Fitting a nanobody to a mixed surface on RecX

This site on the bacterial regulatory protein RecX mixes greasy and charged chemistry. Aromatic and aliphatic side chains from helices and loops lie among lysines and aspartates, so a binder has to cover the former without stranding the latter. All structures and rankings here come from computation, and none has been measured.

The target sequence is: MKIMDSFSNNTKKIGPPLNMAIKYLAYQPRTVYEIQEYLKKKGISEDFIKKIIEILLEKKYLDDRYFAKFFIETKAKHKPKSKFAFRYELKKKGINPSIIDAVLTHYDDQDLALKSVRPKIKTWHRLDNKTFKKKMMNFLRYRGFNYDICLATLTHFIESRD

The starting nanobody is: QVQLQESGGGLVQAGGSLRLSCAASGSISRMSETGWYRQAPGKEREFVAAIILRWKLEYADSVKGRFTISRDNAKNTVYLQMNSLKPEDTAVYYCAVQRLLDESSGYWGQGTQVTVSS

Backbone model:
Amino acid sequence: MKIMDSFSNNTKKIGPPLNMAIKYLAYQPRTVYEIQEYLKKKGISEDFIKKIIEILLEKKYLDDRYFAKFFIETKAKHKPKSKFAFRYELKKKGINPSIIDAVLTHYDDQDLALKSVRPKIKTWHRLDNKTFKKKMMNFLRYRGFNYDICLATLTHFIESRD
Amino acid sequence: QVQLQESGGGLVQAGGSLRLSCAASGSISRMSETGWYRQAPGKEREFVAAIILRWKLEYADSVKGRFTISRDNAKNTVYLQMNSLKPEDTAVYYCAVQRLLDESSGYWGQGTQVTVSS
């Protein structure tokens, strides 16, 4: 069976460093870059790091495309941010820009901005319009949305406050 | 050692649903893979679905969108929700787990029969 065969006896020679990497992966999703940096900090040689990465990629324990999809999907659901902010976070995790761009094509900044403020609307409903505008604009800027998106989002909710 | 017991199989009409459960007698929290395989009469055992490293979900193409794997670590139980069942889903379904550190072969349950009538 394909996945059950992912661990074989041919991993014995690099067992301890491979086991360190697998333990690091077991509790959190990690990128290829994050595993490389982890093993470097542990003093593992570049030759062993390369072999470990190849094994983990072959076994599909590392998958930067899956990571990017999972990261964006989870964040877009629970804490929406701008596509610029998501790109910045994924670049810091060492993911290839072409992978990042491919995942982000499925998202729209206006939709993300609307989703981000919707839970806050009940919290802000009793504020006067001046305070409401200030809180929404600051919130959206902190989430990385550009001014035009912030303004369009604000206009959308101000018109419905009657 | 880990012992696995499947349940929830049975006879169902095409288009119906079943939920399979796999109870483990030992901790599965450190398993690198937990999953479901199936074997129809006269065919090789084939992959159905797995949870890899506690978070990555993998499915066979034939079941994507219809089946959902999940697990409850507190109950040491793995589930397979099977929706929109087809006659070709008829098989013995096996739960399987593999240890995190590759110290041994994987563990298999005894299987549960799923039969989908047309």
């Amino acid at each position: 069976m394909k996945i059950m065969d992912s661990f074989s006896n041919n991993t014995k020679k690099i067992g301890p460093p491979l086991n360190m990497a697998i333990k690091y992966l077991a509790y959190q999703p990690r990128t290829v870059y994050e595993i490389q940096e982890y093993l470097k900090k542990k003093g593992i040689s570049e030759d062993f790091i390369k072999k470990i990465i190849e094994i983990l990629l072959e076994k599909k324990y590392l998958d930067d495309r899956y990571f990017a999809k999972f990261f964006i999907e989870t964040k877009a659901k629970h804490k929406p941010k701008s596509k610029f902010a998501f790109r910045y976070e994924l670049k810091k995790k060492g993911i290839n820009p072409s992978i990042i761009d491919a995942v982000l094509t499925h998202y729209d900044d206006q939709d993300l901005a609307l989703k981000s403020v919707r839970p806050k609307i009940k919290t802000w409903h009793r504020l006067d319009n001046k305070t409401f505008k200030k809180k929404m604009m600051n919130f959206l800027r902190y989430r990385g949305f550009n001014y035009d998106i912030c303004l369009a989002t604000l206009t959308h909710f101000i018109e419905s406050r009657d | 050692q880990v012992q696995l017991q499947e349940s929830g199989g049975g006879l169902v009409q095409a288009g119906g649903s079943l939920r399979l459960s796999c109870a483990a007698s030992g901790s599965i929290s450190r398993m690198s893979e937990t999953g479901w395989y199936r074997q129809a009469p006269g065919k090789e055992r084939e992959f159905v679905a797995a949870i890899i490293l506690r978070w990555k979900l993998e499915y066979a193409d034939s079941v994507k969108g219809r089946f959902t794997i999940s697990r409850d670590n507190a109950k040491n139980t793995v589930y397979l929700q099977m929706n929109s069942l087809k006659p070709e889903d008829t098989a013995v379904y096996y739960c399987a787990v593999q240890r995190l550190l590759d110290e041994s072969s994987g563990y298999w349950g005894q299987g549960t029969q799923v039969t989908v009538s047309s």

Numbering runs sequentially along each chain, not by an antibody scheme. Substitutions are always in the binder, and each step modifies the current lead, the best design so far.

The first step is L53Y/R54V/E58I, all in CDR2. L53 lies against target L25 and Y61, R54 against target Y27, and E58 has no steady partner. The variant ranks lower and cannot be placed reliably. Disturbing neighboring contact residues may be the cause, but the effects cannot be separated.

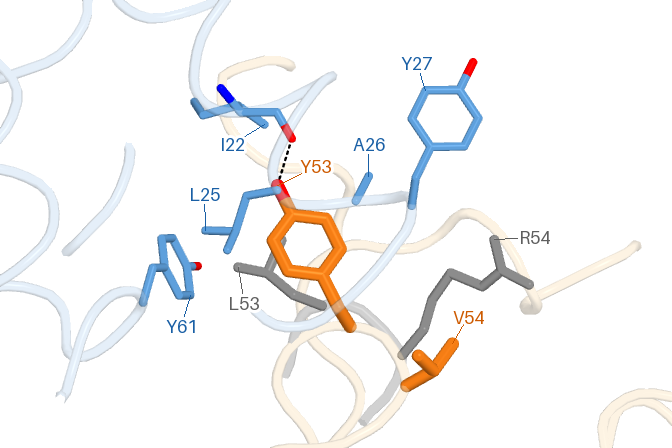
L53Y and R54V near target L25, Y27 and Y61, with old side chains gray, new ones orange and target residues blue. These views use one predicted model apiece and draw its polar contacts as dashes; the text goes by what most predictions agree on, which may be fewer bonds.

Next comes E33V/Q98E. In CDR1, E33 contacts target I3 and Y61 and hydrogen-bonds to S6, while Q98 in CDR3 rests on target F7. The ranking is about the same. V33 only grazes target M4 and Y61, and E98 keeps the F7 contact, suggesting that the bond to S6 matters little.

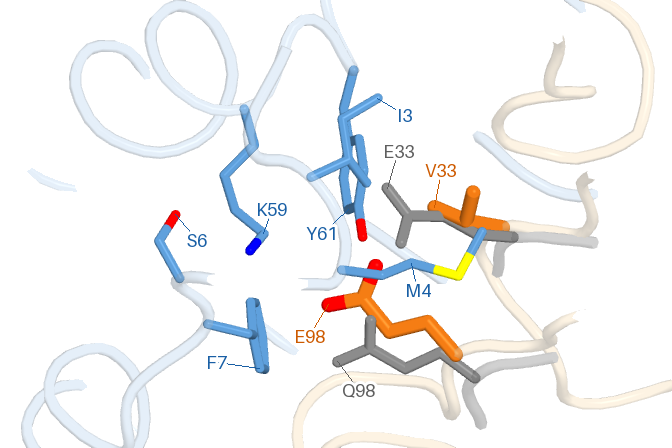
E33V and Q98E among target I3, M4, S6, F7 and Y61.

In W55L/A96F/L100F, the outgoing W55 covers target P29, Y66 and F70, L100 meets target I22, and A96 has no regular contact. This ranks level with the current lead. In a shifted pose, L55 covers the same patch and F100 adds target N19 and K23, while F96 finds no partner. Binder R99 approaches the like-charged target K23, which may offset any gain.

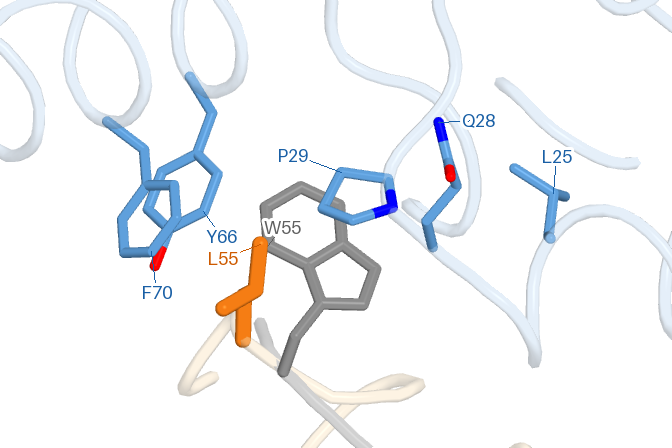
W55L beside target P29, Y66 and F70.

S32T/L101I/D102E replaces a serine hydrogen-bonded to target Y61, a leucine against target N19 and an aspartate brushing target F7. The rank hardly moves. I101 reaches target F7, L18 and I22, and E102 bonds to N19, but T32 loses the serine's bond and binder W55 leaves target F70. Gains and losses plausibly cancel.

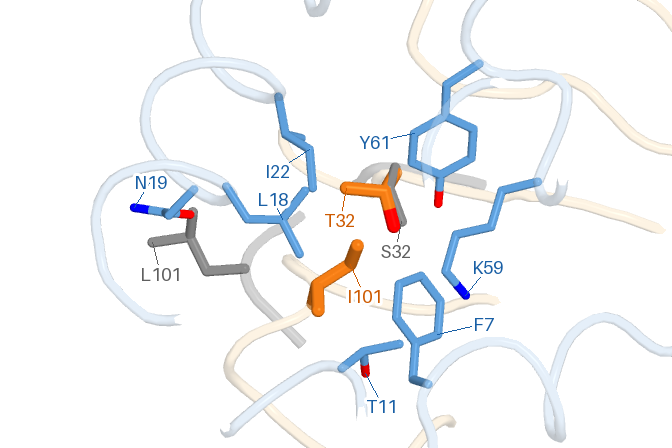
L101I and S32T with target F7, L18, I22 and Y61.

L100V/D102T alters the contact with target I22 and the light touch on target F7. The result ranks alongside the current lead. V100 loses steady contact, and T102 merely skims target F7, T11, L18 and N19. The leucine's contact with I22 seems dispensable in this setting.

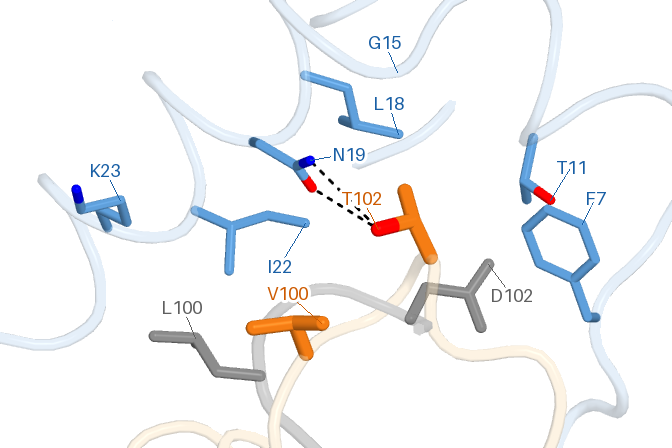
D102T and L100V near target F7, N19 and I22.

W55H/L101W changes the tryptophan on target P29, Y66 and F70 and the leucine on target N19. It ranks lower, with no dependable pose. Histidine may be too polar for a patch that accepted leucine, or tryptophan may crowd position 101.

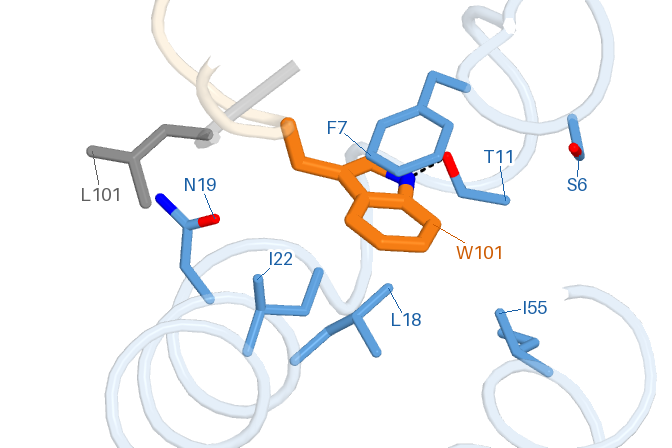
L101W near target F7, L18, N19 and I22.

In I52V/D102T/G106F, I52 starts against target Y61, while D102 and G106 lightly touch target F7 and M4, respectively. The variant ranks lower, and its placement is uncertain. Since D102T was tolerated earlier, suspicion falls on the shorter side chain at 52 or the bulk at 106.

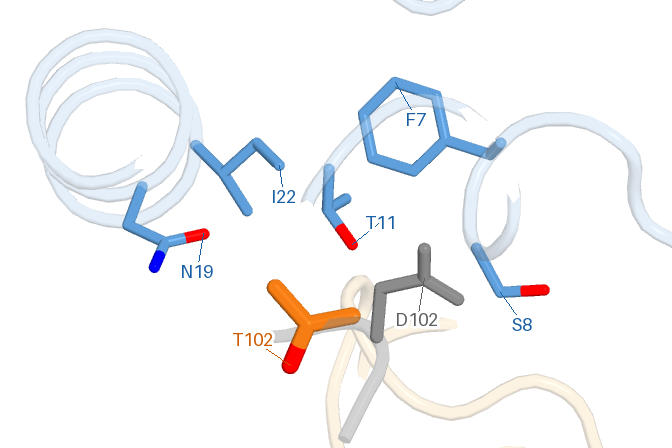
D102T near target F7, T11 and N19.

S32G/E58Y/D102W replaces the serine bonded to target Y61, the unengaged glutamate and the aspartate at the edge of target F7. It ranks far higher and becomes the current lead. The pose shifts, with Y58 lying against target M1, K60 and Y66 and hydrogen-bonding to D63, and W102 settling on target F7 and I22. G32 only brushes target Y61. Binder E33 gains a salt bridge to target K59, while binder K56 loses its bridge to D63 and gains a bond to the Y61 backbone. Two underused positions now bury aromatic surface, a likely reason for the gain, though no substitution is tested alone.

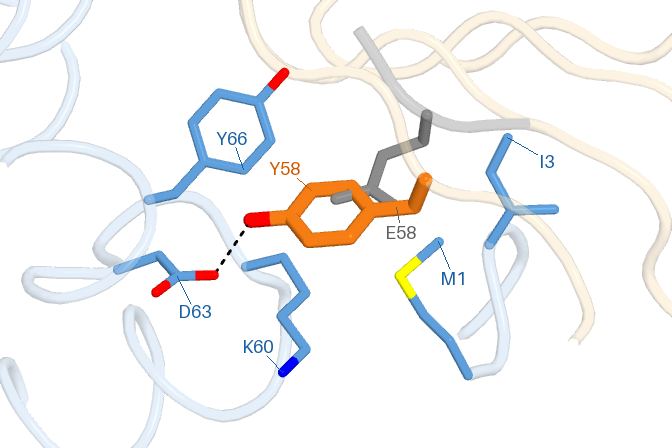
E58Y with target M1, K60, D63 and Y66.

From this design comes G32E/L57W/Q98N. G32 sits by target Y61, the L57 backbone bonds to target Y66, and Q98 now contacts target M4 and bonds to the D5 backbone. The variant ranks far lower and yields no trustworthy pose. The shifted interface may lack room at 32 or 57, or asparagine may be too short to reach D5.

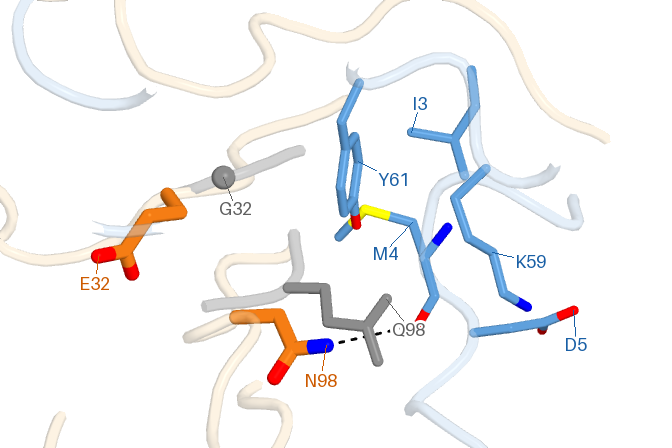
Q98N and G32E near target M4, D5, K59 and Y61.

W55L/E103K acts on a tryptophan now spanning target P29, Y66, F67 and F70, and a glutamate grazing target F7. It ranks far lower, without a reliable placement. W55L appeared in a neutral variant before, so either the new pose depends more on the large ring or the added positive charge sits badly near the target's lysines.

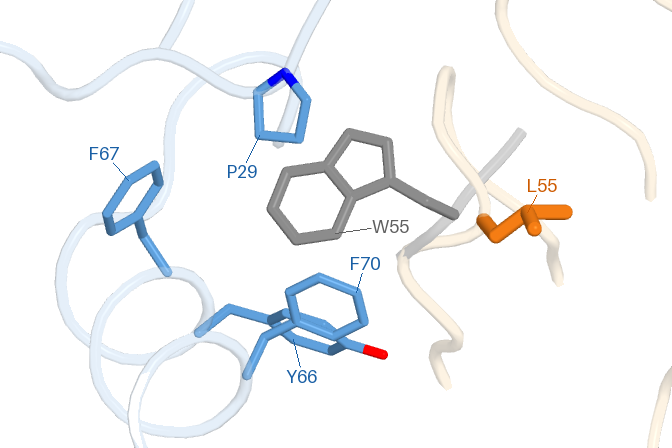
W55L beside target P29, Y66, F67 and F70, with the designs superposed.

In L101G/G106P, the leucine rests on target I22 and the glycine just reaches target M4. The pair ranks higher and is carried forward as the current lead. P106 presses against M4, and G101 makes only glancing contacts. Neighboring W102 now lies along target T11, K12, G15, L18 and N19, and binder E33 adds bonds to target Y61 and the M4 backbone. Glycine may let the tryptophan reseat while proline steadies the loop, but their shares are unknown.

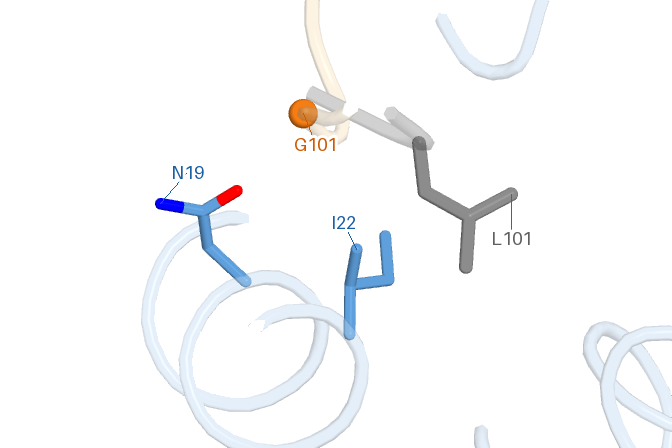
L101G near target N19 and I22, with the designs superposed.

K56F/G101Q/S104Y replaces a lysine that bonds to the backbone of target K60 and Y61, a glycine skimming target F7, N19 and I22, and a serine brushing target S6 and F7. This ranks far lower. F56 meets target Y66 and F67, while binder W55 loses both of those and F70. Q101 touches target N19, and Y104 has no steady partner. Phenylalanine cannot make the lysine's bonds and may displace W55, which could explain the fall.

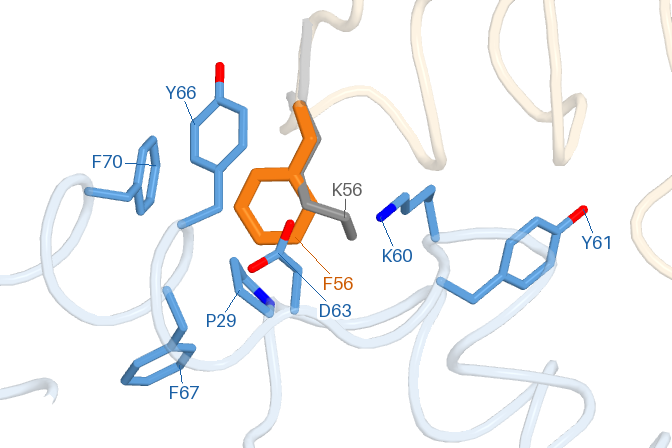
K56F among target K60, Y61, Y66, F67 and F70.

With T34H/I52G/G101R, the old residues are a threonine grazing target M4, an isoleucine against target I3, K60 and Y61, and the same lightly engaged glycine. The design ranks far lower, and no convincing pose emerges. Removing the isoleucine probably leaves a cavity, consistent with the earlier I52V variant, although either bulky newcomer could also interfere.

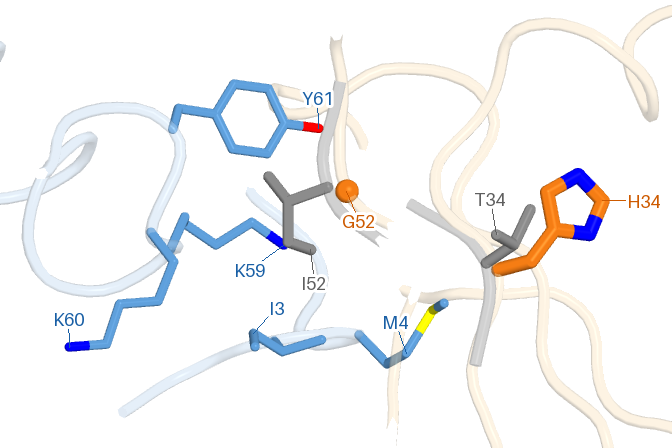
I52G and T34H near target I3, M4, K60 and Y61, with the designs superposed.

E33V/W102D removes the glutamate linked to target M4, K59 and Y61 and the tryptophan lying along target T11 to N19. It ranks lower. V33 contacts target I3 and M4 but cannot form the salt bridge or side-chain hydrogen bonds, and D102 only grazes target F7. E33V was tolerated before those links to M4 and K59 existed, so both losses may count now.

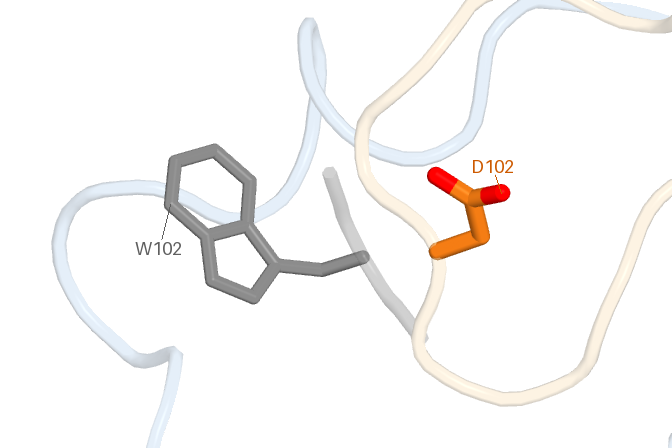
W102D with the designs superposed and no target residue near enough to draw.

L53N/W102G changes the leucine against target Y61 and that same tryptophan. The variant ranks far lower. N53 bonds to the backbone of target L25, G102 merely brushes target Y61, and binder E33 loses its links to target M4 and K59. The likely cost is lost nonpolar coverage. Both variants that remove W102 fall, though each carries another substitution.

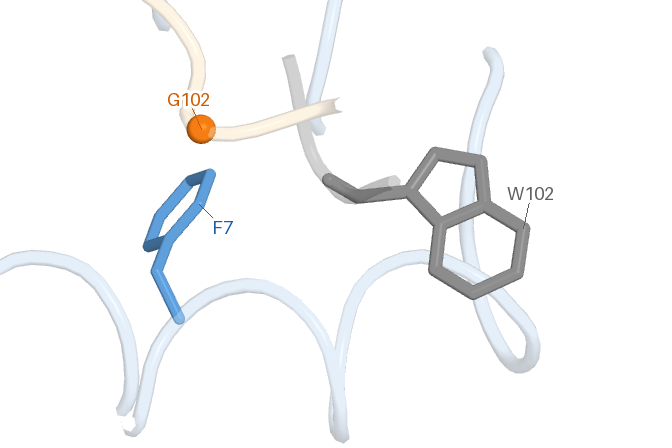
W102G near target F7, with the designs superposed.

The best design overall combines S32G/E58Y/D102W with L101G/G106P. It ranks far higher than the start, and its interface is predicted with confidence.

Its sequence is: QVQLQESGGGLVQAGGSLRLSCAASGSISRMGETGWYRQAPGKEREFVAAIILRWKLYYADSVKGRFTISRDNAKNTVYLQMNSLKPEDTAVYYCAVQRLGWESSPYWGQGTQVTVSS

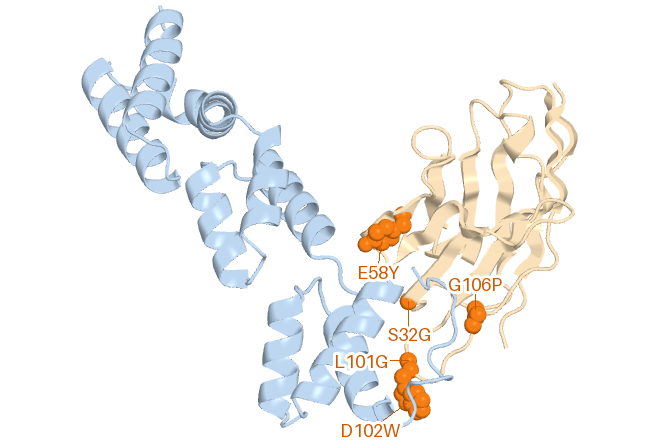
The final complex, with the target pale blue, the binder pale orange and side chains that differ from the start as orange spheres.

The predictions favor aromatic side chains at three binder positions: W55 over target P29, Y66, F67 and F70, Y58 against target K60 and Y66 with a hydrogen bond to D63, and W102 along target T11 to N19. Aliphatic I52 and L53 cover target Y61, while framework Y37, F47 and W108 join P106 around the target's N-terminal residues. The favored polar groups have specific partners, with an acid at 33 for target K59, lysine at 56 for the backbone of target K60 and Y61, and glutamine at 98 for target D5 and K59. Glycine at 32 and 101 fits the preferred pose.

The changes to avoid are shrinking 52, 55 or 102 in that pose, replacing K56 with a ring, and putting long side chains at 32 or 101. Each appears in lower-ranked designs, but always alongside other substitutions, so these cautions remain inferences.